User: The target is the archaeal 50S ribosomal protein L7Ae.

Target sequence: MAEISKEIVDKIYEAIEVAKATGRIKKGSNEVTKAIEKGMAKLVAIAKNVNPPEITMHIPLLSKEKDVLCVEVPSKEELGAAAGISVGTASIAIVEEGEAKNIVKEIIKKLKE

Starting binder: NDEENRRNAIIYIRAAAQFFYEARQNGDDEEDRRMARAQARRAKRYIKNPDLLRQVRRAARKFFADDEFEEVLRILLQ

Structures and binding effects alike are computed by a model, not measured.

What does Y12F+Q18E do in the binder's first helix?

Advisor: It scores below the starting binder, our reference. Phe12 still lies against target Leu61 and Leu62, but lacks the tyrosine hydroxyl and its hydrogen bonds to target Glu65 and the Leu62 backbone. Position 18 only grazes the target either way, so those bonds may explain the drop.

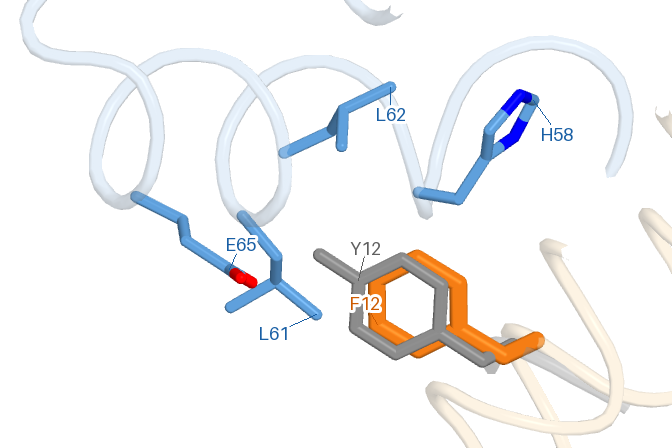
Y12F beside target His58, Leu61, Leu62 and Glu65, with the old side chain gray, the new one orange and target residues blue. These views use one predicted model apiece and draw its polar contacts as dashes; only those that persist from model to model count as bonds in the text.

User: What about Y12E+Q18N?

Advisor: Predicted binding is sharply reduced, and the binder cannot be placed reliably. A carboxylate replacing its Tyr12 ring would plausibly suit neither the target's leucines nor acidic Glu65.

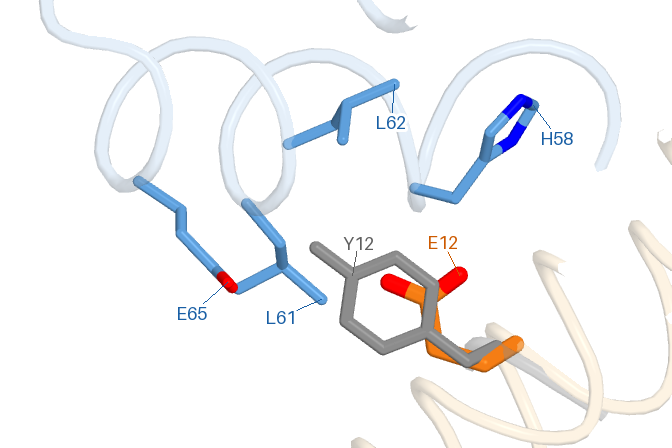
Y12E with target His58, Leu61, Leu62 and Glu65.

User: And Y12F+R42L, which also involves the second helix?

Advisor: The modelled interaction gets weaker. Binder position 12 again loses its hydrogen bonds, while Leu42 merely touches target Glu65, where arginine forms salt bridges with both Glu37 and Glu65.

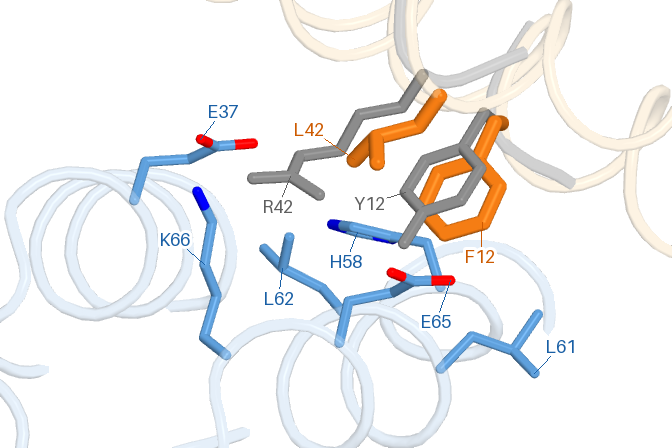
Y12F+R42L near target Glu37, Leu61, Leu62 and Glu65.

User: How does R42Y fare alone?

Advisor: It is disfavored by the calculation. Binder Tyr42 trades the salt bridges for a hydrogen bond to target Glu37. Binder Tyr12 also loses its hold on target Glu65, suggesting that the bulky new ring disturbs a useful neighboring contact.

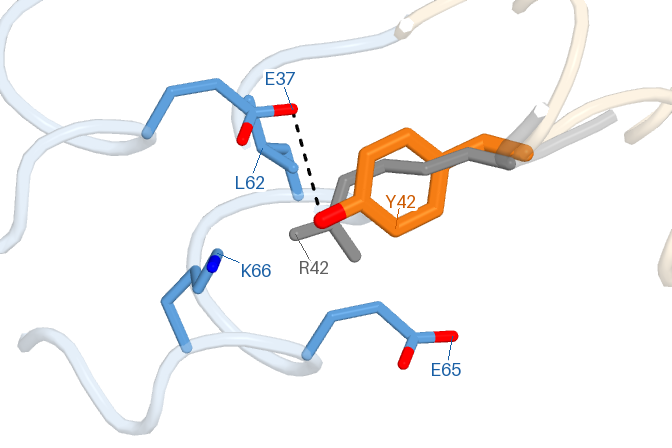
R42Y with target Glu37, Leu62, Glu65 and Lys66.

User: What happens with Y12T+M35R?

Advisor: This design scores far below the reference and has no dependable binding geometry. Threonine probably cannot match the reach of binder Tyr12, and arginine adds charge where Met35 rests against target Thr33, Lys34 and Glu37. Either could be responsible.

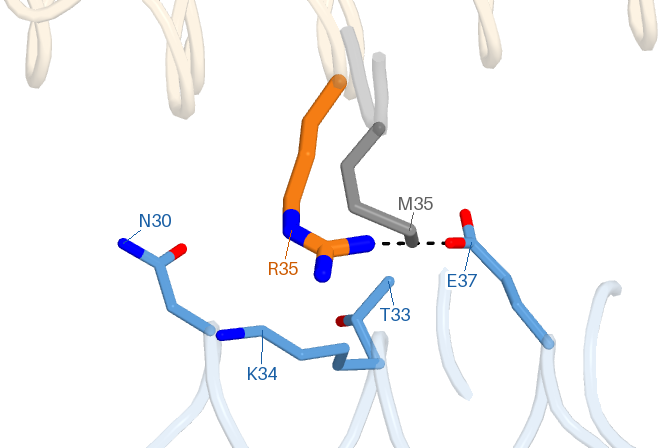
M35R with target Asn30, Thr33, Lys34 and Glu37.

User: What about E22S, in the first helix?

Advisor: Predicted binding is improved, making this the reference. Both side chains only brush target Asn30, but binder Glu31 gains a salt bridge to target Lys34, so the benefit may be indirect.

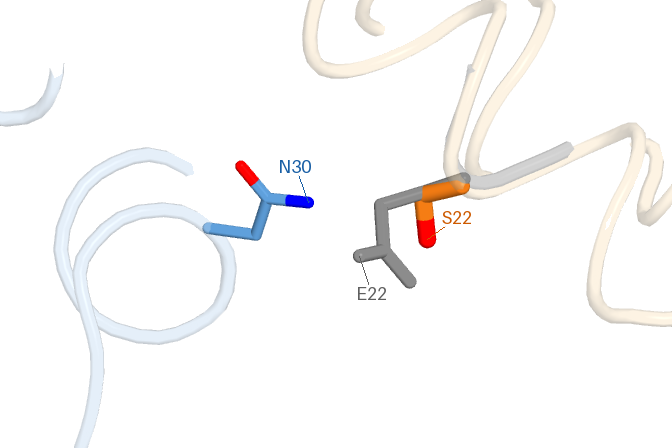
E22S near target Asn30.

User: And D32E+Q39N, in the second helix?

Advisor: The modelled interaction gets much weaker. The longer Glu32 keeps its salt bridge to target Lys34 but approaches the like-charged target Glu31. The shorter Asn39 loses the hydrogen bond to target Glu37. The binder's own Glu31 also loses its bridge to Lys34, so side-chain length seems to matter even when chemistry is conserved.

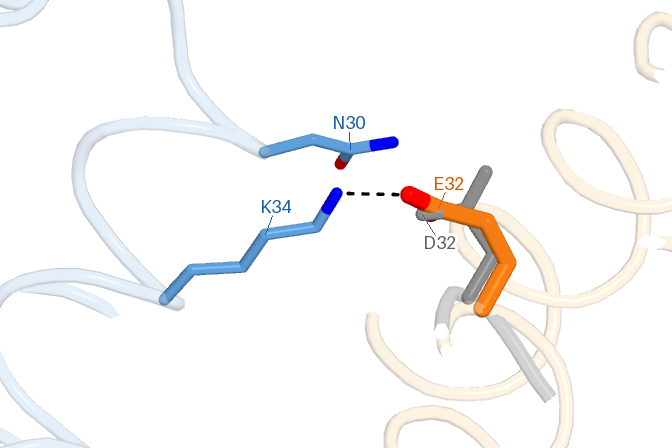
D32E near target Asn30 and Lys34.

User: What does M35F+A38I do on that helix?

Advisor: It is predicted to stabilize the complex and becomes the reference. Phe35 keeps contact with target Lys34 and Glu37 and exchanges Thr33 for Lys38, though binder Glu31 loses its bridge to that lysine. Binder Ile38 presses against Glu37, which alanine hardly reaches. Together they probably cover the hydrocarbon stems of these charged side chains better.

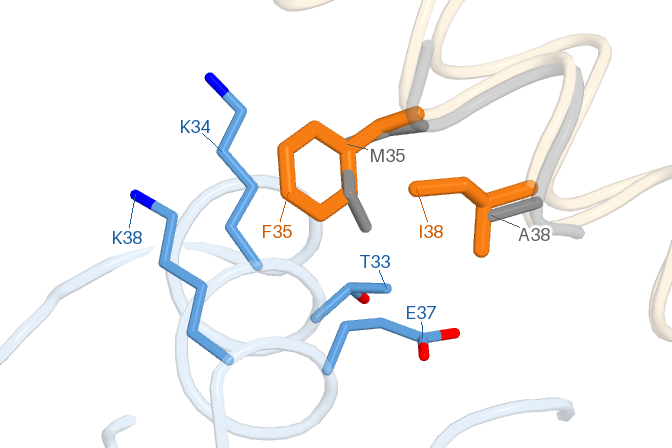
M35F+A38I with target Thr33, Lys34, Glu37 and Lys38.

User: How about Y12Q+R42N?

Advisor: It scores below the reference. Gln12 loses tyrosine's packing and hydrogen bonds, and Asn42 offers only a hydrogen bond to target Glu37. Target Glu65 gains a salt bridge from binder Arg45 but loses its bond to binder Tyr46.

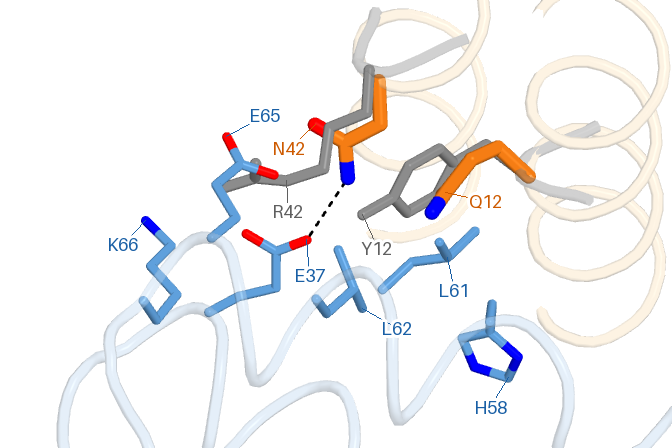
Y12Q+R42N near target Glu37, His58, Leu62 and Glu65.

User: And R14H, in the first helix?

Advisor: Predicted binding is essentially unchanged, so the reference stays. Histidine rests against target Glu54 as arginine does.

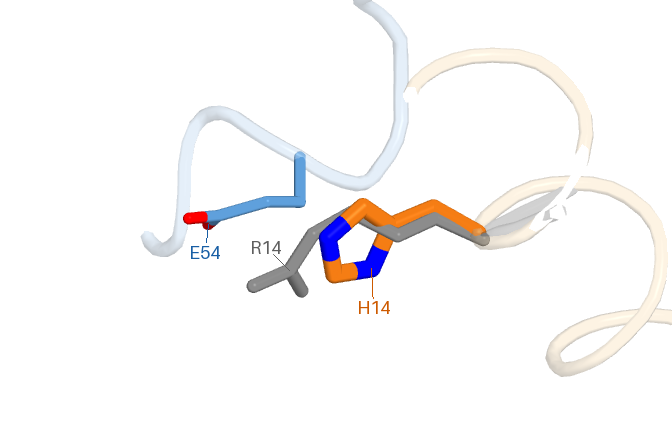
R14H beside target Glu54.

User: What comes of F19H+E31Q, one change in each contacting helix?

Advisor: The pair is strongly disfavored by the calculation. His19 keeps phenylalanine's contacts with target Asn30 and Thr33 but not Lys34, while neutral Gln31 gives up both packing and a salt bridge with that lysine. Losing the charge pair may matter, though neither change is isolated.

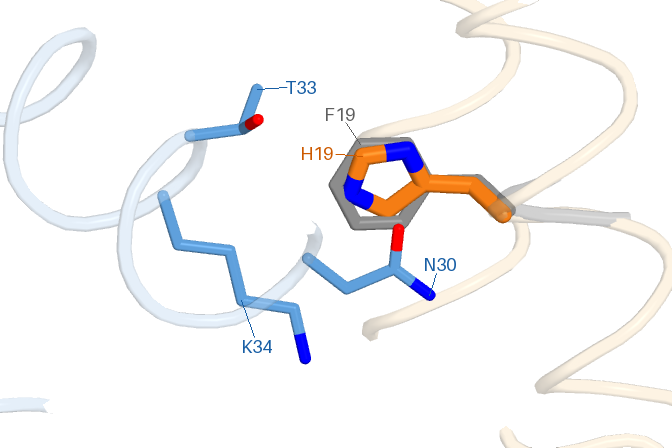
F19H with target Asn30, Thr33 and Lys34.

User: What about Q18Y+I38R?

Advisor: It is predicted to destabilize the complex greatly. In the current reference, binder Gln18 hydrogen-bonds to the backbone of target Ile55; Tyr18 loses that bond while lying along Pro52, Glu54 and Ile55. Arg38 swaps packing on target Glu37 for a salt bridge, and binder Phe19, Phe35 and Arg42 all lose some packing. The new contacts apparently cannot compensate.

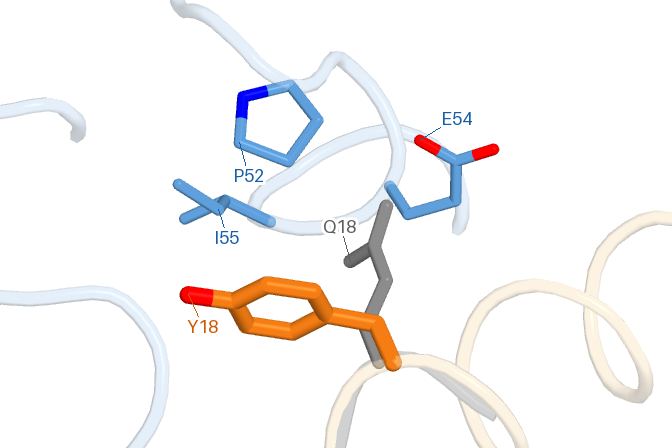
Q18Y near target Pro52, Glu54 and Ile55, with the old binder laid onto the new pose.

User: And Q39M+D51R?

Advisor: The modelled interaction gets stronger, and this becomes the reference. Met39 gives up a hydrogen bond to target Glu37 to settle against Thr33, and binder Glu31 regains its bridge to target Lys38. Position 51, in the binder's third helix, makes no lasting contact either way, so methionine's nonpolar packing is the likelier, though unproven, cause.

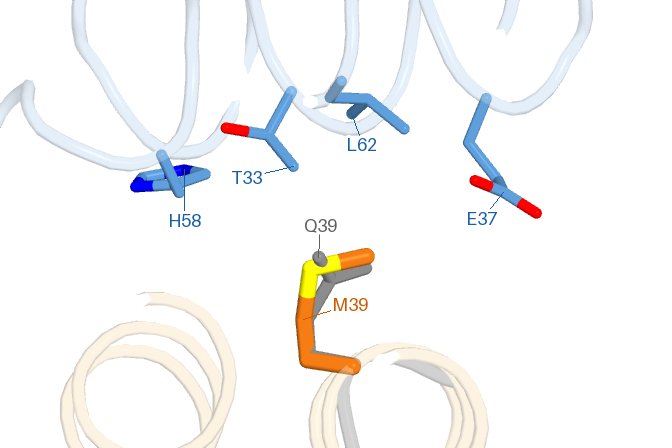
Q39M with target Thr33, Glu37, His58 and Leu62.

User: What does R33K+F63L do?

Advisor: It scores about level with the reference and is not kept. Neither position, in the binder's second and third helices respectively, steadily touches the target before or after.

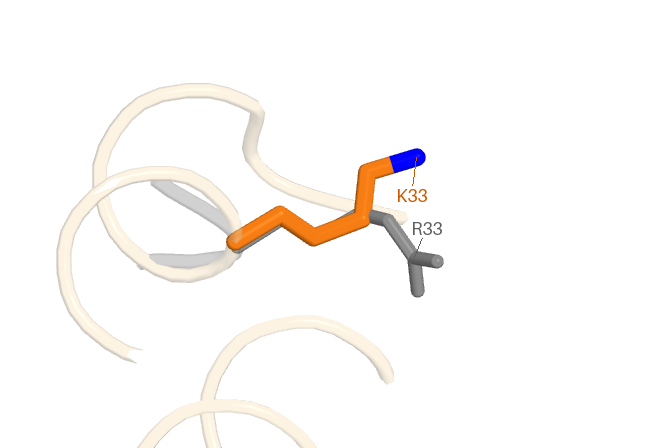
R33K, with no target residue close enough to draw.

User: How does F19Y+I38N fare?

Advisor: Predicted binding is greatly reduced. Tyr19 keeps the ring's contacts and adds a hydrogen bond to the backbone of target Asn30. However, polar Asn38 scarcely reaches target Glu37, and binder Gln18 lets go of target Ile55. These losses may outweigh the added bond.

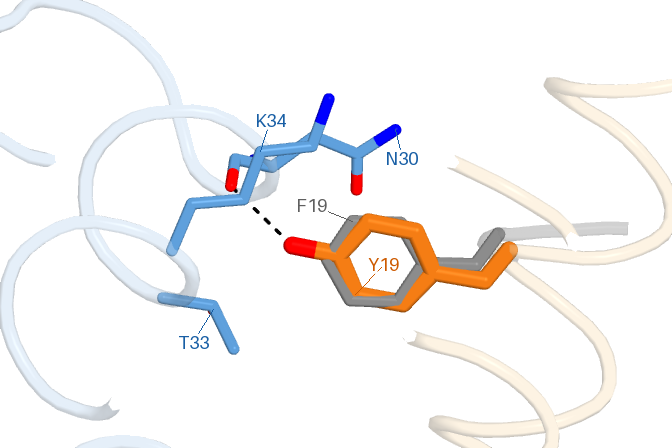
F19Y with target Asn30, Thr33 and Lys34.

User: And I11K, in the first helix?

Advisor: The calculation has no clear preference, so the reference stands. Lysine lies against target Met57 and His58 like isoleucine, presumably using its hydrocarbon stem.

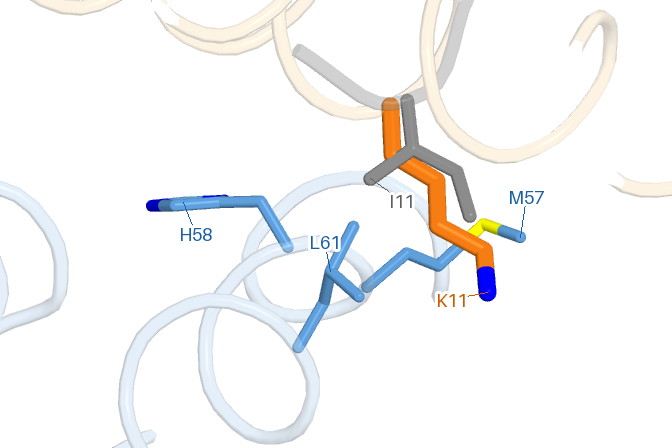
I11K near target Met57, His58 and Leu61.

User: What about R42H?

Advisor: The modelled interaction stays about as strong, and Arg42 is retained. Histidine keeps contact with target Leu62 and hydrogen-bonds to Glu37, shedding both the salt bridges and the like-charge approach to target Lys66. Those bridges thus seem dispensable. Unlike R42Y, this change leaves binder Tyr12 bonded to target Glu65.

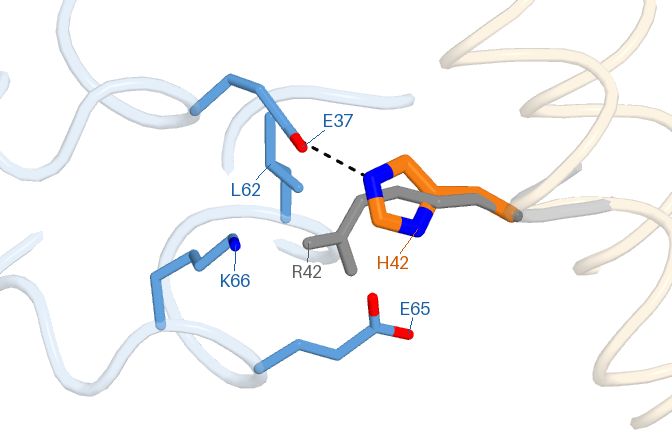
R42H with target Glu37, Leu62, Glu65 and Lys66.

User: And F19L?

Advisor: Predicted binding is about unchanged, and the reference stays. Leucine touches target Asn30 but no longer Thr33 or Lys34. This tolerance hints that the partner changes at binder positions 31 and 38 drive the drops seen with F19H and F19Y.

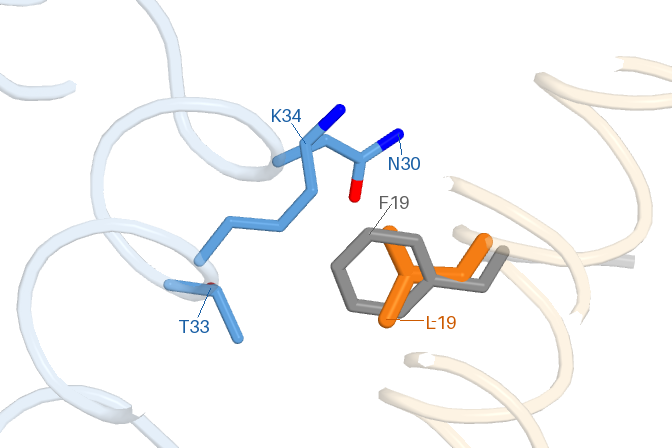
F19L with target Asn30, Thr33 and Lys34.

User: Which design is best overall, and what does this target want?

Advisor: The design carrying E22S+M35F+A38I+Q39M+D51R scores far above the start, with a confidently predicted interface.

Final sequence: NDEENRRNAIIYIRAAAQFFYSARQNGDDEEDRRFARIMARRAKRYIKNPRLLRQVRRAARKFFADDEFEEVLRILLQ

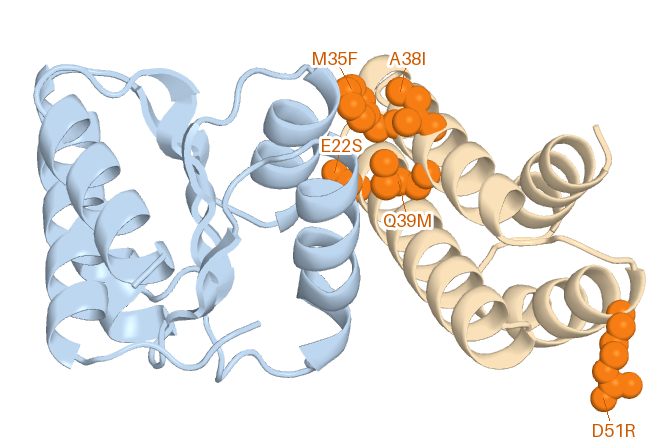
The final complex, target pale blue and binder pale orange, with side chains that differ from the start as orange spheres.

On the binder's first helix, the predictions favor Tyr12, whose ring covers target His58, Leu61 and Leu62 while it hydrogen-bonds to Glu65 and the Leu62 backbone. Every design replacing it scores lower, though each includes a second change. They also favor Gln18 against the backbone of target Ile55, and serine over glutamate at binder position 22.

On the second helix, they favor hydrophobic Phe35, Ile38 and Met39 across target Thr33, Lys34, Glu37 and Lys38, with acidic binder Glu31 and Asp32 pairing with the lysines. The binder tolerates Lys11, His14, Leu19 or His42 individually.

The calculation disfavors tyrosine at binder position 42 and, judging from paired changes, polar or charged residues at 38, loss of the charge at 31, and a longer acid at 32 near the target's Glu31.